The starting design is an antibody Fv modelled against the protein component of ribonuclease P from Actinomycetes.

Target: MLSPRNRMRSSADFTETVRGGARGGGGTLMVHLNVGLTGESPLVGFVVSKAVGNSVVRHRVQRQLRHLMRERVNHVPAGARVVVRALPSAAGTPSERLGRDLDTALSVATRKVRR

Starting design: VH: EVQLQESGPGLVKPSETLSLTCTVSGFSLTSYVVSWVRQPPGKGLEWLGVMLSYGSAEYNSVFKSRLTISKDNSKNQVSLKLSSVTAADTAVYYCARAALDISGLAYWGQGTLVTVSS VL: DIVLTQSPDSLAVSLGERATINCRASESVYSYRRNYLHWFQQKPGQPPKLLIYRASSRASGIPDRFSGSGSRTDFTLTISSLQAEDVAVYYCHQEVRAPATFGGGTKVEIK

Here is the predicted structure of the unmutated complex.
Amino acid sequence: MLSPRNRMRSSADFTETVRGGARGGGGTLMVHLNVGLTGESPLVGFVVSKAVGNSVVRHRVQRQLRHLMRERVNHVPAGARVVVRALPSAAGTPSERLGRDLDTALSVATRKVRR
Amino acid sequence: EVQLQESGPGLVKPSETLSLTCTVSGFSLTSYVVSWVRQPPGKGLEWLGVMLSYGSAEYNSVFKSRLTISKDNSKNQVSLKLSSVTAADTAVYYCARAALDISGLAYWGQGTLVTVSS
Amino acid sequence: DIVLTQSPDSLAVSLGERATINCRASESVYSYRRNYLHWFQQKPGQPPKLLIYRASSRASGIPDRFSGSGSRTDFTLTISSLQAEDVAVYYCHQEVRAPATFGGGTKVEIK
Repeated sequence: MLSPRNRMRSSADFTETVRGGARGGGGTLMVHLNVGLTGESPLVGFVVSKAVGNSVVRHRVQRQLRHLMRERVNHVPAGARVVVRALPSAAGTPSERLGRDLDTALSVATRKVRR
Repeated sequence: EVQLQESGPGLVKPSETLSLTCTVSGFSLTSYVVSWVRQPPGKGLEWLGVMLSYGSAEYNSVFKSRLTISKDNSKNQVSLKLSSVTAADTAVYYCARAALDISGLAYWGQGTLVTVSS
Repeated sequence: DIVLTQSPDSLAVSLGERATINCRASESVYSYRRNYLHWFQQKPGQPPKLLIYRASSRASGIPDRFSGSGSRTDFTLTISSLQAEDVAVYYCHQEVRAPATFGGGTKVEIK
């Protein structure tokens, strides 16, 4: 479970990250990653819209993504602000595959900010 | 214990390249950003640039054409090179780092004076 | 570039009295619900010392007579009761956007 101190809660922070961040796709997921000048603790937000499924499906996908990001949060760039968006194909996808897609999406987004 | 220490030649001739090293201890350069700041004698603080944890640098646009910041994580070193120096580049040069999980430059080296003179 | 304008350039204050230093940013330093504006104290021959980070938070070991306030473009450093050891030059600094500029400094002296 992702630590509360690493959870993005403000809609303004989601907006700033989506507008200003680099995008990376991973098949079932889209990632927005924004990094500033400082090395503060990373913040992670999740977007699981109604396009993914009903409330049971969305809750399951969000729980899967929280778990997967708990394992990864210490490996994103210092000071990162990350929004993980589930695409409709995330519904019913095993956590192992979501994890591979998340790694791809994070890698793509990270390379773009390193330019 | 967190430490930063600047080192390099104290005297550099005009038109040559100023080259400094910030040696860090007590932390990993993969986890923290390191900034370079200078201060000409009797004047204010001037931000030069920052080495980001993921290996990119951001520069003050005034110096960007002459300035390179790089790092070697295995040696715990951040380097600064400023080419084509003039007397206006005479200053005390500092490297600095924020504390964990906050912003603001909490840790500073003692500084090293570089004089540009014939 | 974000220009930080400090006022006054110098300030003479009696021991035990309040010193107030202002910093105005040419653009907002607010990002991710924080003001990336910091205050430093510098004494001759020493590196700068962090006093206040993110506008209003005191750094470790800083006496509570130092406080910061303000938001977005207008910021204030207050020393509520000036002590002899507070004679120094004070700088504001922003880290919201490169170049991470400093203010011109404010020299504080005892009247």

Numbering is sequential within each chain, rather than by an antibody scheme. Binder residues are labelled heavy or light; all others are the target's.

Both chains gather around the target loop from V35 to S41. Heavy CDR2 also reaches P77, V113 and R114, while light CDR1 lies against the helix bearing D13, E16 and T17. All structures and affinity changes here are computed predictions, not measurements. Each design mutates the reference, the best design so far.

## Design 1: heavy Y54R, light Y32H

Heavy Y54 rests against V35, P77, V113 and R114. Light Y32 contacts D13, E16 and R81 and hydrogen-bonds to T17 and N34. Replacing both is expected to reduce affinity sharply. No reliable pose emerges, perhaps because two well-packed rings are changed at once.

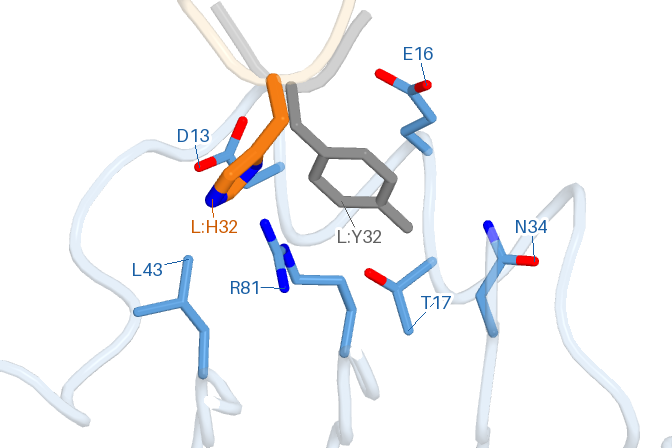
Light Y32H overlaid on the reference pose near D13, E16, T17 and N34, with the old side chain gray, the new orange and target residues blue. Dashes in these pictures mark polar contacts in a single prediction; the discussion ignores those that don't recur across predictions.

## Design 2: heavy I102Q

Heavy I102, in CDR3, only grazes E40. Glutamine is expected to enhance affinity, and this design becomes the reference. The contact remains marginal and does not explain the gain, though a polar side chain may be more comfortable beside an acid.

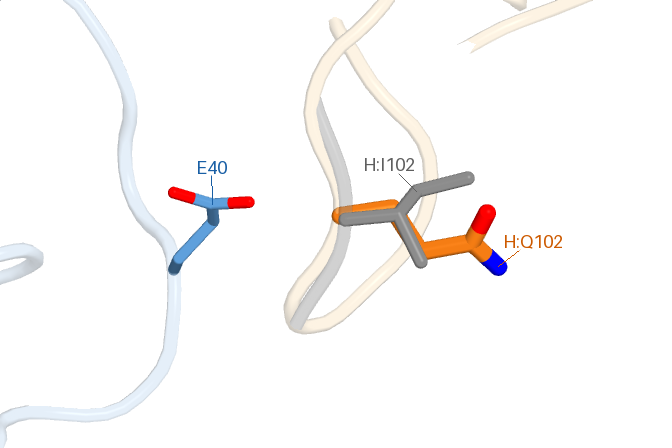
Heavy I102Q beside E40.

## Design 3: heavy S103R, light S31R

Heavy S103 sits against T38 and E40, and light S31 hydrogen-bonds to E16. With arginine at both, expected affinity falls steeply. The binder cannot be placed with confidence, suggesting that bulk at one or both sites outweighs any attraction to the glutamates.

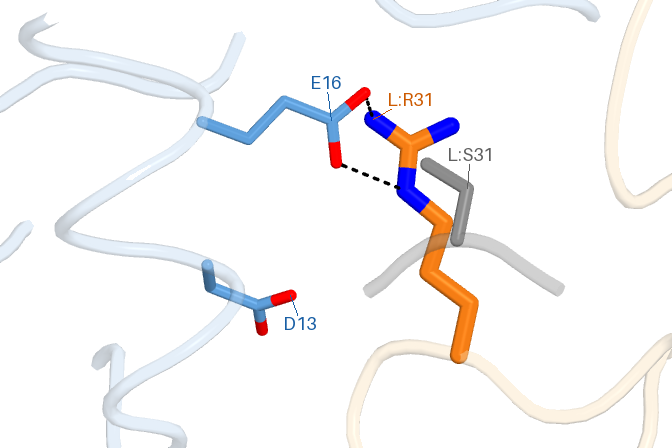
Light S31R near D13 and E16.

## Design 4: light Y36W

Light Y36, in CDR1, lies against E40 and hydrogen-bonds to it. Tryptophan is expected to reduce affinity greatly. It touches T38 and E40 without that bond, and heavy E58 loses contact with L37. A larger ring apparently cannot replace a well-placed hydroxyl.

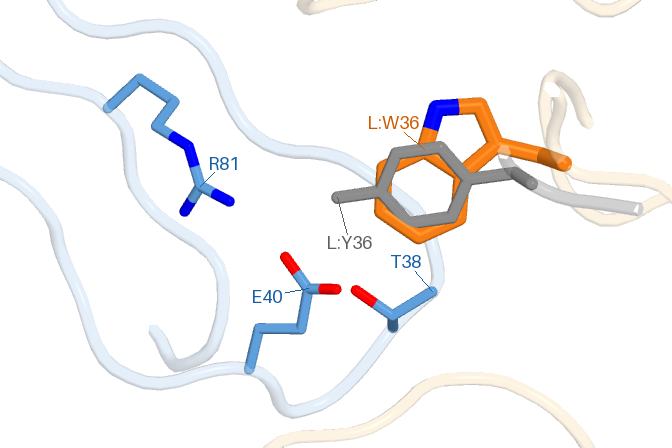
Light Y36W among T38, E40 and R81.

## Design 5: heavy L52F, light Y36F

Heavy L52, in CDR2, contacts L37, while light Y36 bonds to E40. The two phenylalanines are expected to reduce affinity. Each keeps its neighbour, but the E40 hydrogen bond disappears, as does the contact between heavy E58 and L37. The missing hydroxyl is a plausible cause, although heavy L52F may contribute.

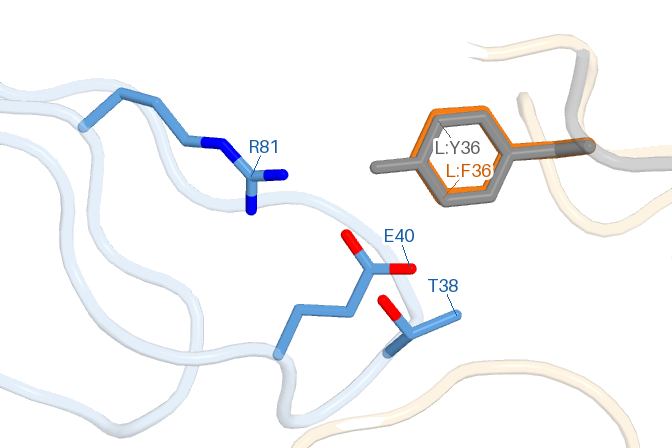
Light Y36F with T38, E40 and R81.

## Design 6: heavy D101N

Heavy D101, in CDR3, hydrogen-bonds to S41. Its neutral counterpart is expected to leave affinity essentially unchanged, so the reference stands. Asparagine merely brushes G39, E40 and S41; light Y36 gains a bond to R81, and light R33 leaves S10. The charge and the S41 bond seem dispensable.

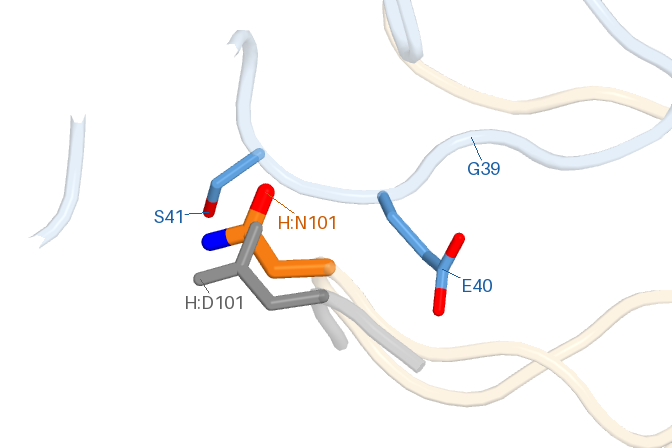
Heavy D101N beside G39, E40 and S41.

## Design 7: light R33Y, light A98K

Light R33 touches S10 and forms a salt bridge with D13, while light A98, in CDR3, meets L37. A large reduction in affinity is expected, and the pose is uncertain. Removing a charge partner for D13, or pushing lysine against hydrophobic L37, could be responsible.

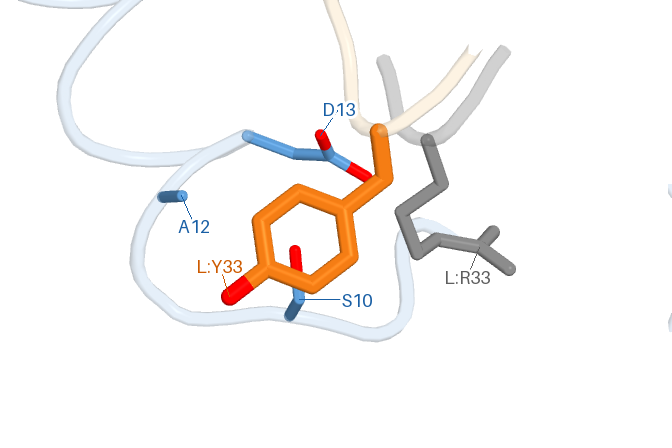
Light R33Y near S10, A12 and D13.

## Design 8: light R33K, light Y36F

These conservative mutations alter the partners of D13 and E40, respectively. Together they are expected to reduce affinity markedly. Lysine scarcely reaches S10 or D13, and phenylalanine meets T38 and E40 without a hydrogen bond. Keeping the charge and the ring appears insufficient when both polar links go.

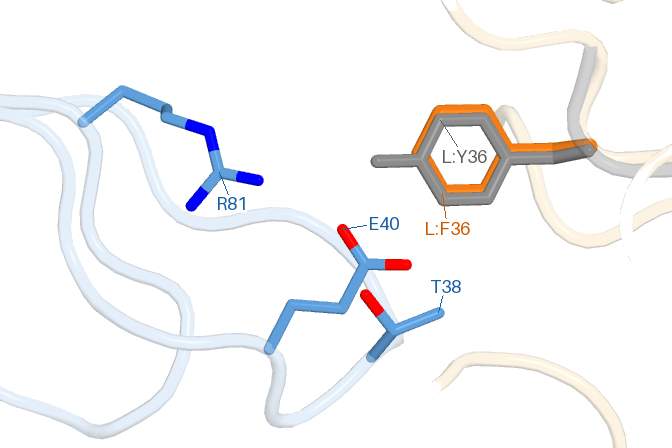
Light Y36F beside T38, E40 and R81.

## Design 9: heavy S103D, light R33K

Heavy S103 contacts T38 and E40, and light R33 pairs with D13. This combination is expected to reduce affinity. Aspartate finds no stable contact, possibly repelled by E40, and lysine again misses the salt bridge, though light Y36 gains a bond to R81. The milder losses here and in design 5 hint that both mutations in design 8 carry a cost.

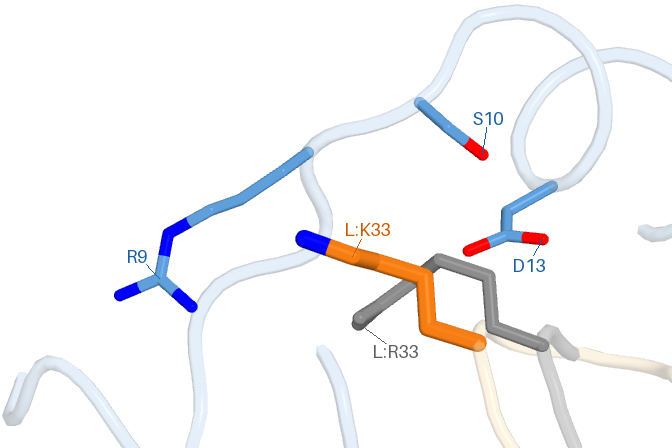
Light R33K near R9, S10 and D13.

## Design 10: light S31Y, light R34Y

Light S31 bonds to E16; light R34 forms a salt bridge with E40 but lies near positively charged R81. Two tyrosines are expected to reduce affinity severely. Light Y31 bonds to the target's N34 instead, light Y34 disengages, and light R33 shifts from S10 toward R7 and R9. Losing the links to both glutamates probably outweighs new backbone bonds to R7 and S41.

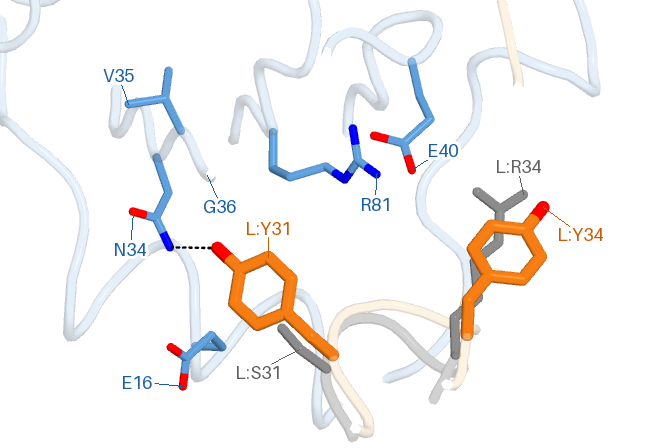
Light S31Y and R34Y with target E16, N34, E40 and R81.

## Design 11: light Y32H

This mutation now appears alone, replacing the ring that lies among D13, E16 and R81 and bonds to T17 and N34. Expected affinity drops sharply, with no dependable pose. Histidine is probably too short to span those partners, and this mutation could by itself account for design 1.

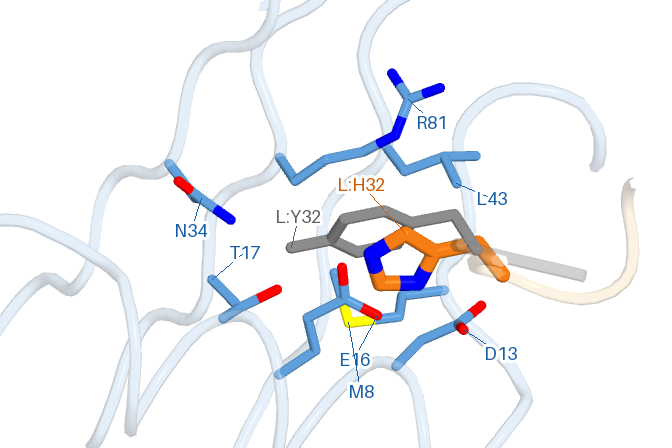
Light Y32H overlaid on the reference pose amid D13, E16, T17, N34 and R81.

## Design 12: heavy Y54F, heavy E58D

In the reference, heavy Y54 touches P77 and R114, and heavy E58 touches L37. These CDR2 mutations are expected to enhance affinity, and both join the reference. Phenylalanine adds V35, V113 and a backbone hydrogen bond to R114, while aspartate retains L37. This largely nonpolar patch may prefer a ring without a hydroxyl. However, tyrosine makes the same contacts in the starting design, and neither mutation is tested alone.

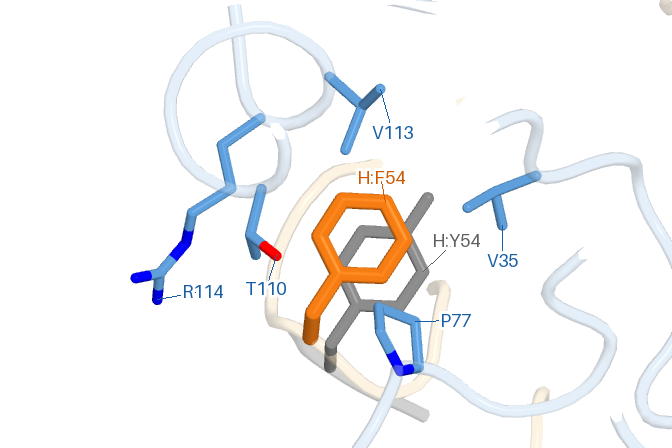
Heavy Y54F among V35, P77, V113 and R114.

## Design 13: heavy V33H, heavy L52R

Heavy V33, in CDR1, contacts T38, while heavy L52 now only skims G36 and L37. Enhanced affinity is expected, so both mutations are carried forward. Histidine covers T38 and G39, arginine hydrogen-bonds to the G36 backbone, and heavy W47 in the framework meets L37. A closer fit around this loop may outweigh the hydrogen bonds lost to S41, A78 and R114, though the credit cannot be divided.

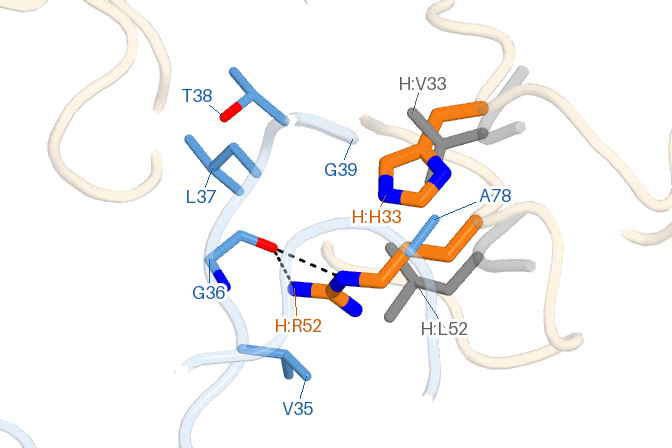
Heavy V33H and L52R along G36, L37, T38 and G39.

## Design 14: heavy F54K, heavy D101L

Heavy F54 nestles among V35, P77, V113 and R114, whereas heavy D101 hardly meets G39, E40 and S41. The pair is expected to reduce affinity greatly, and no convincing pose is found. Lysine in a nonpolar patch beside R114 is the likelier cause, since heavy position 101 tolerates asparagine, but leucine may also be costly there.

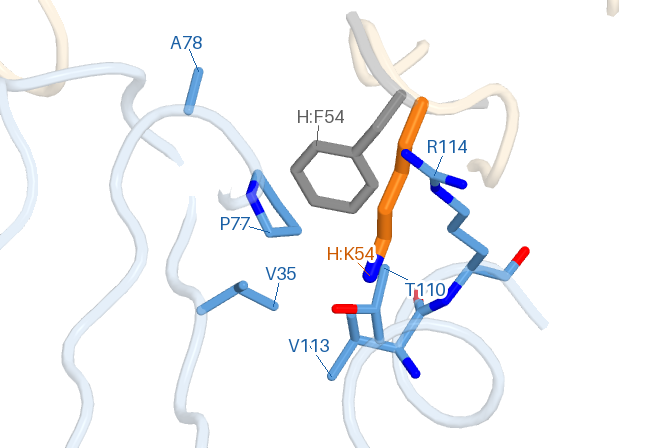
Heavy F54K overlaid on the reference pose near V35, P77, V113 and R114.

## The final design

Design 13 is the best overall, carrying heavy V33H, L52R, Y54F, E58D and I102Q with an unchanged light chain. Together these are expected to enhance affinity greatly over the start, and the interface is confidently modelled.

Final design: VH: EVQLQESGPGLVKPSETLSLTCTVSGFSLTSYHVSWVRQPPGKGLEWLGVMRSFGSADYNSVFKSRLTISKDNSKNQVSLKLSSVTAADTAVYYCARAALDQSGLAYWGQGTLVTVSS VL: DIVLTQSPDSLAVSLGERATINCRASESVYSYRRNYLHWFQQKPGQPPKLLIYRASSRASGIPDRFSGSGSRTDFTLTISSLQAEDVAVYYCHQEVRAPATFGGGTKVEIK

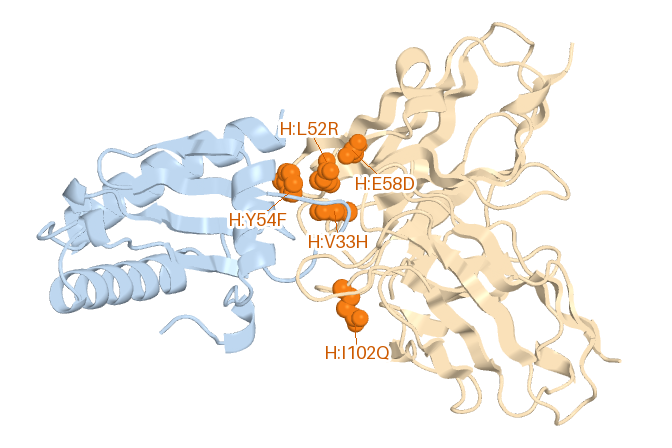
The final complex, with the target pale blue, the binder pale orange and side chains that differ from the start as orange spheres.

The predictions favor preserving light CDR1, whose polar groups meet the target's acidic residues. The clearest cases are light Y32, reaching T17 and N34, and light Y36, bonding to E40. Paired mutations also support a small serine at light 31 and arginines at light 33 and 34, although neither arginine keeps its salt bridge in the final model.

On the heavy chain, they favor phenylalanine at 54 against the V35, P77 and V113 patch, together with aspartate at 58. Histidine at 33 and arginine at 52 jointly suit the loop from G36 to G39, and glutamine is preferred to isoleucine at 102. They argue against replacing either light tyrosine and, more tentatively, against positive charge at heavy 54 or bulky or charged residues at heavy 103, light 31 and light 98.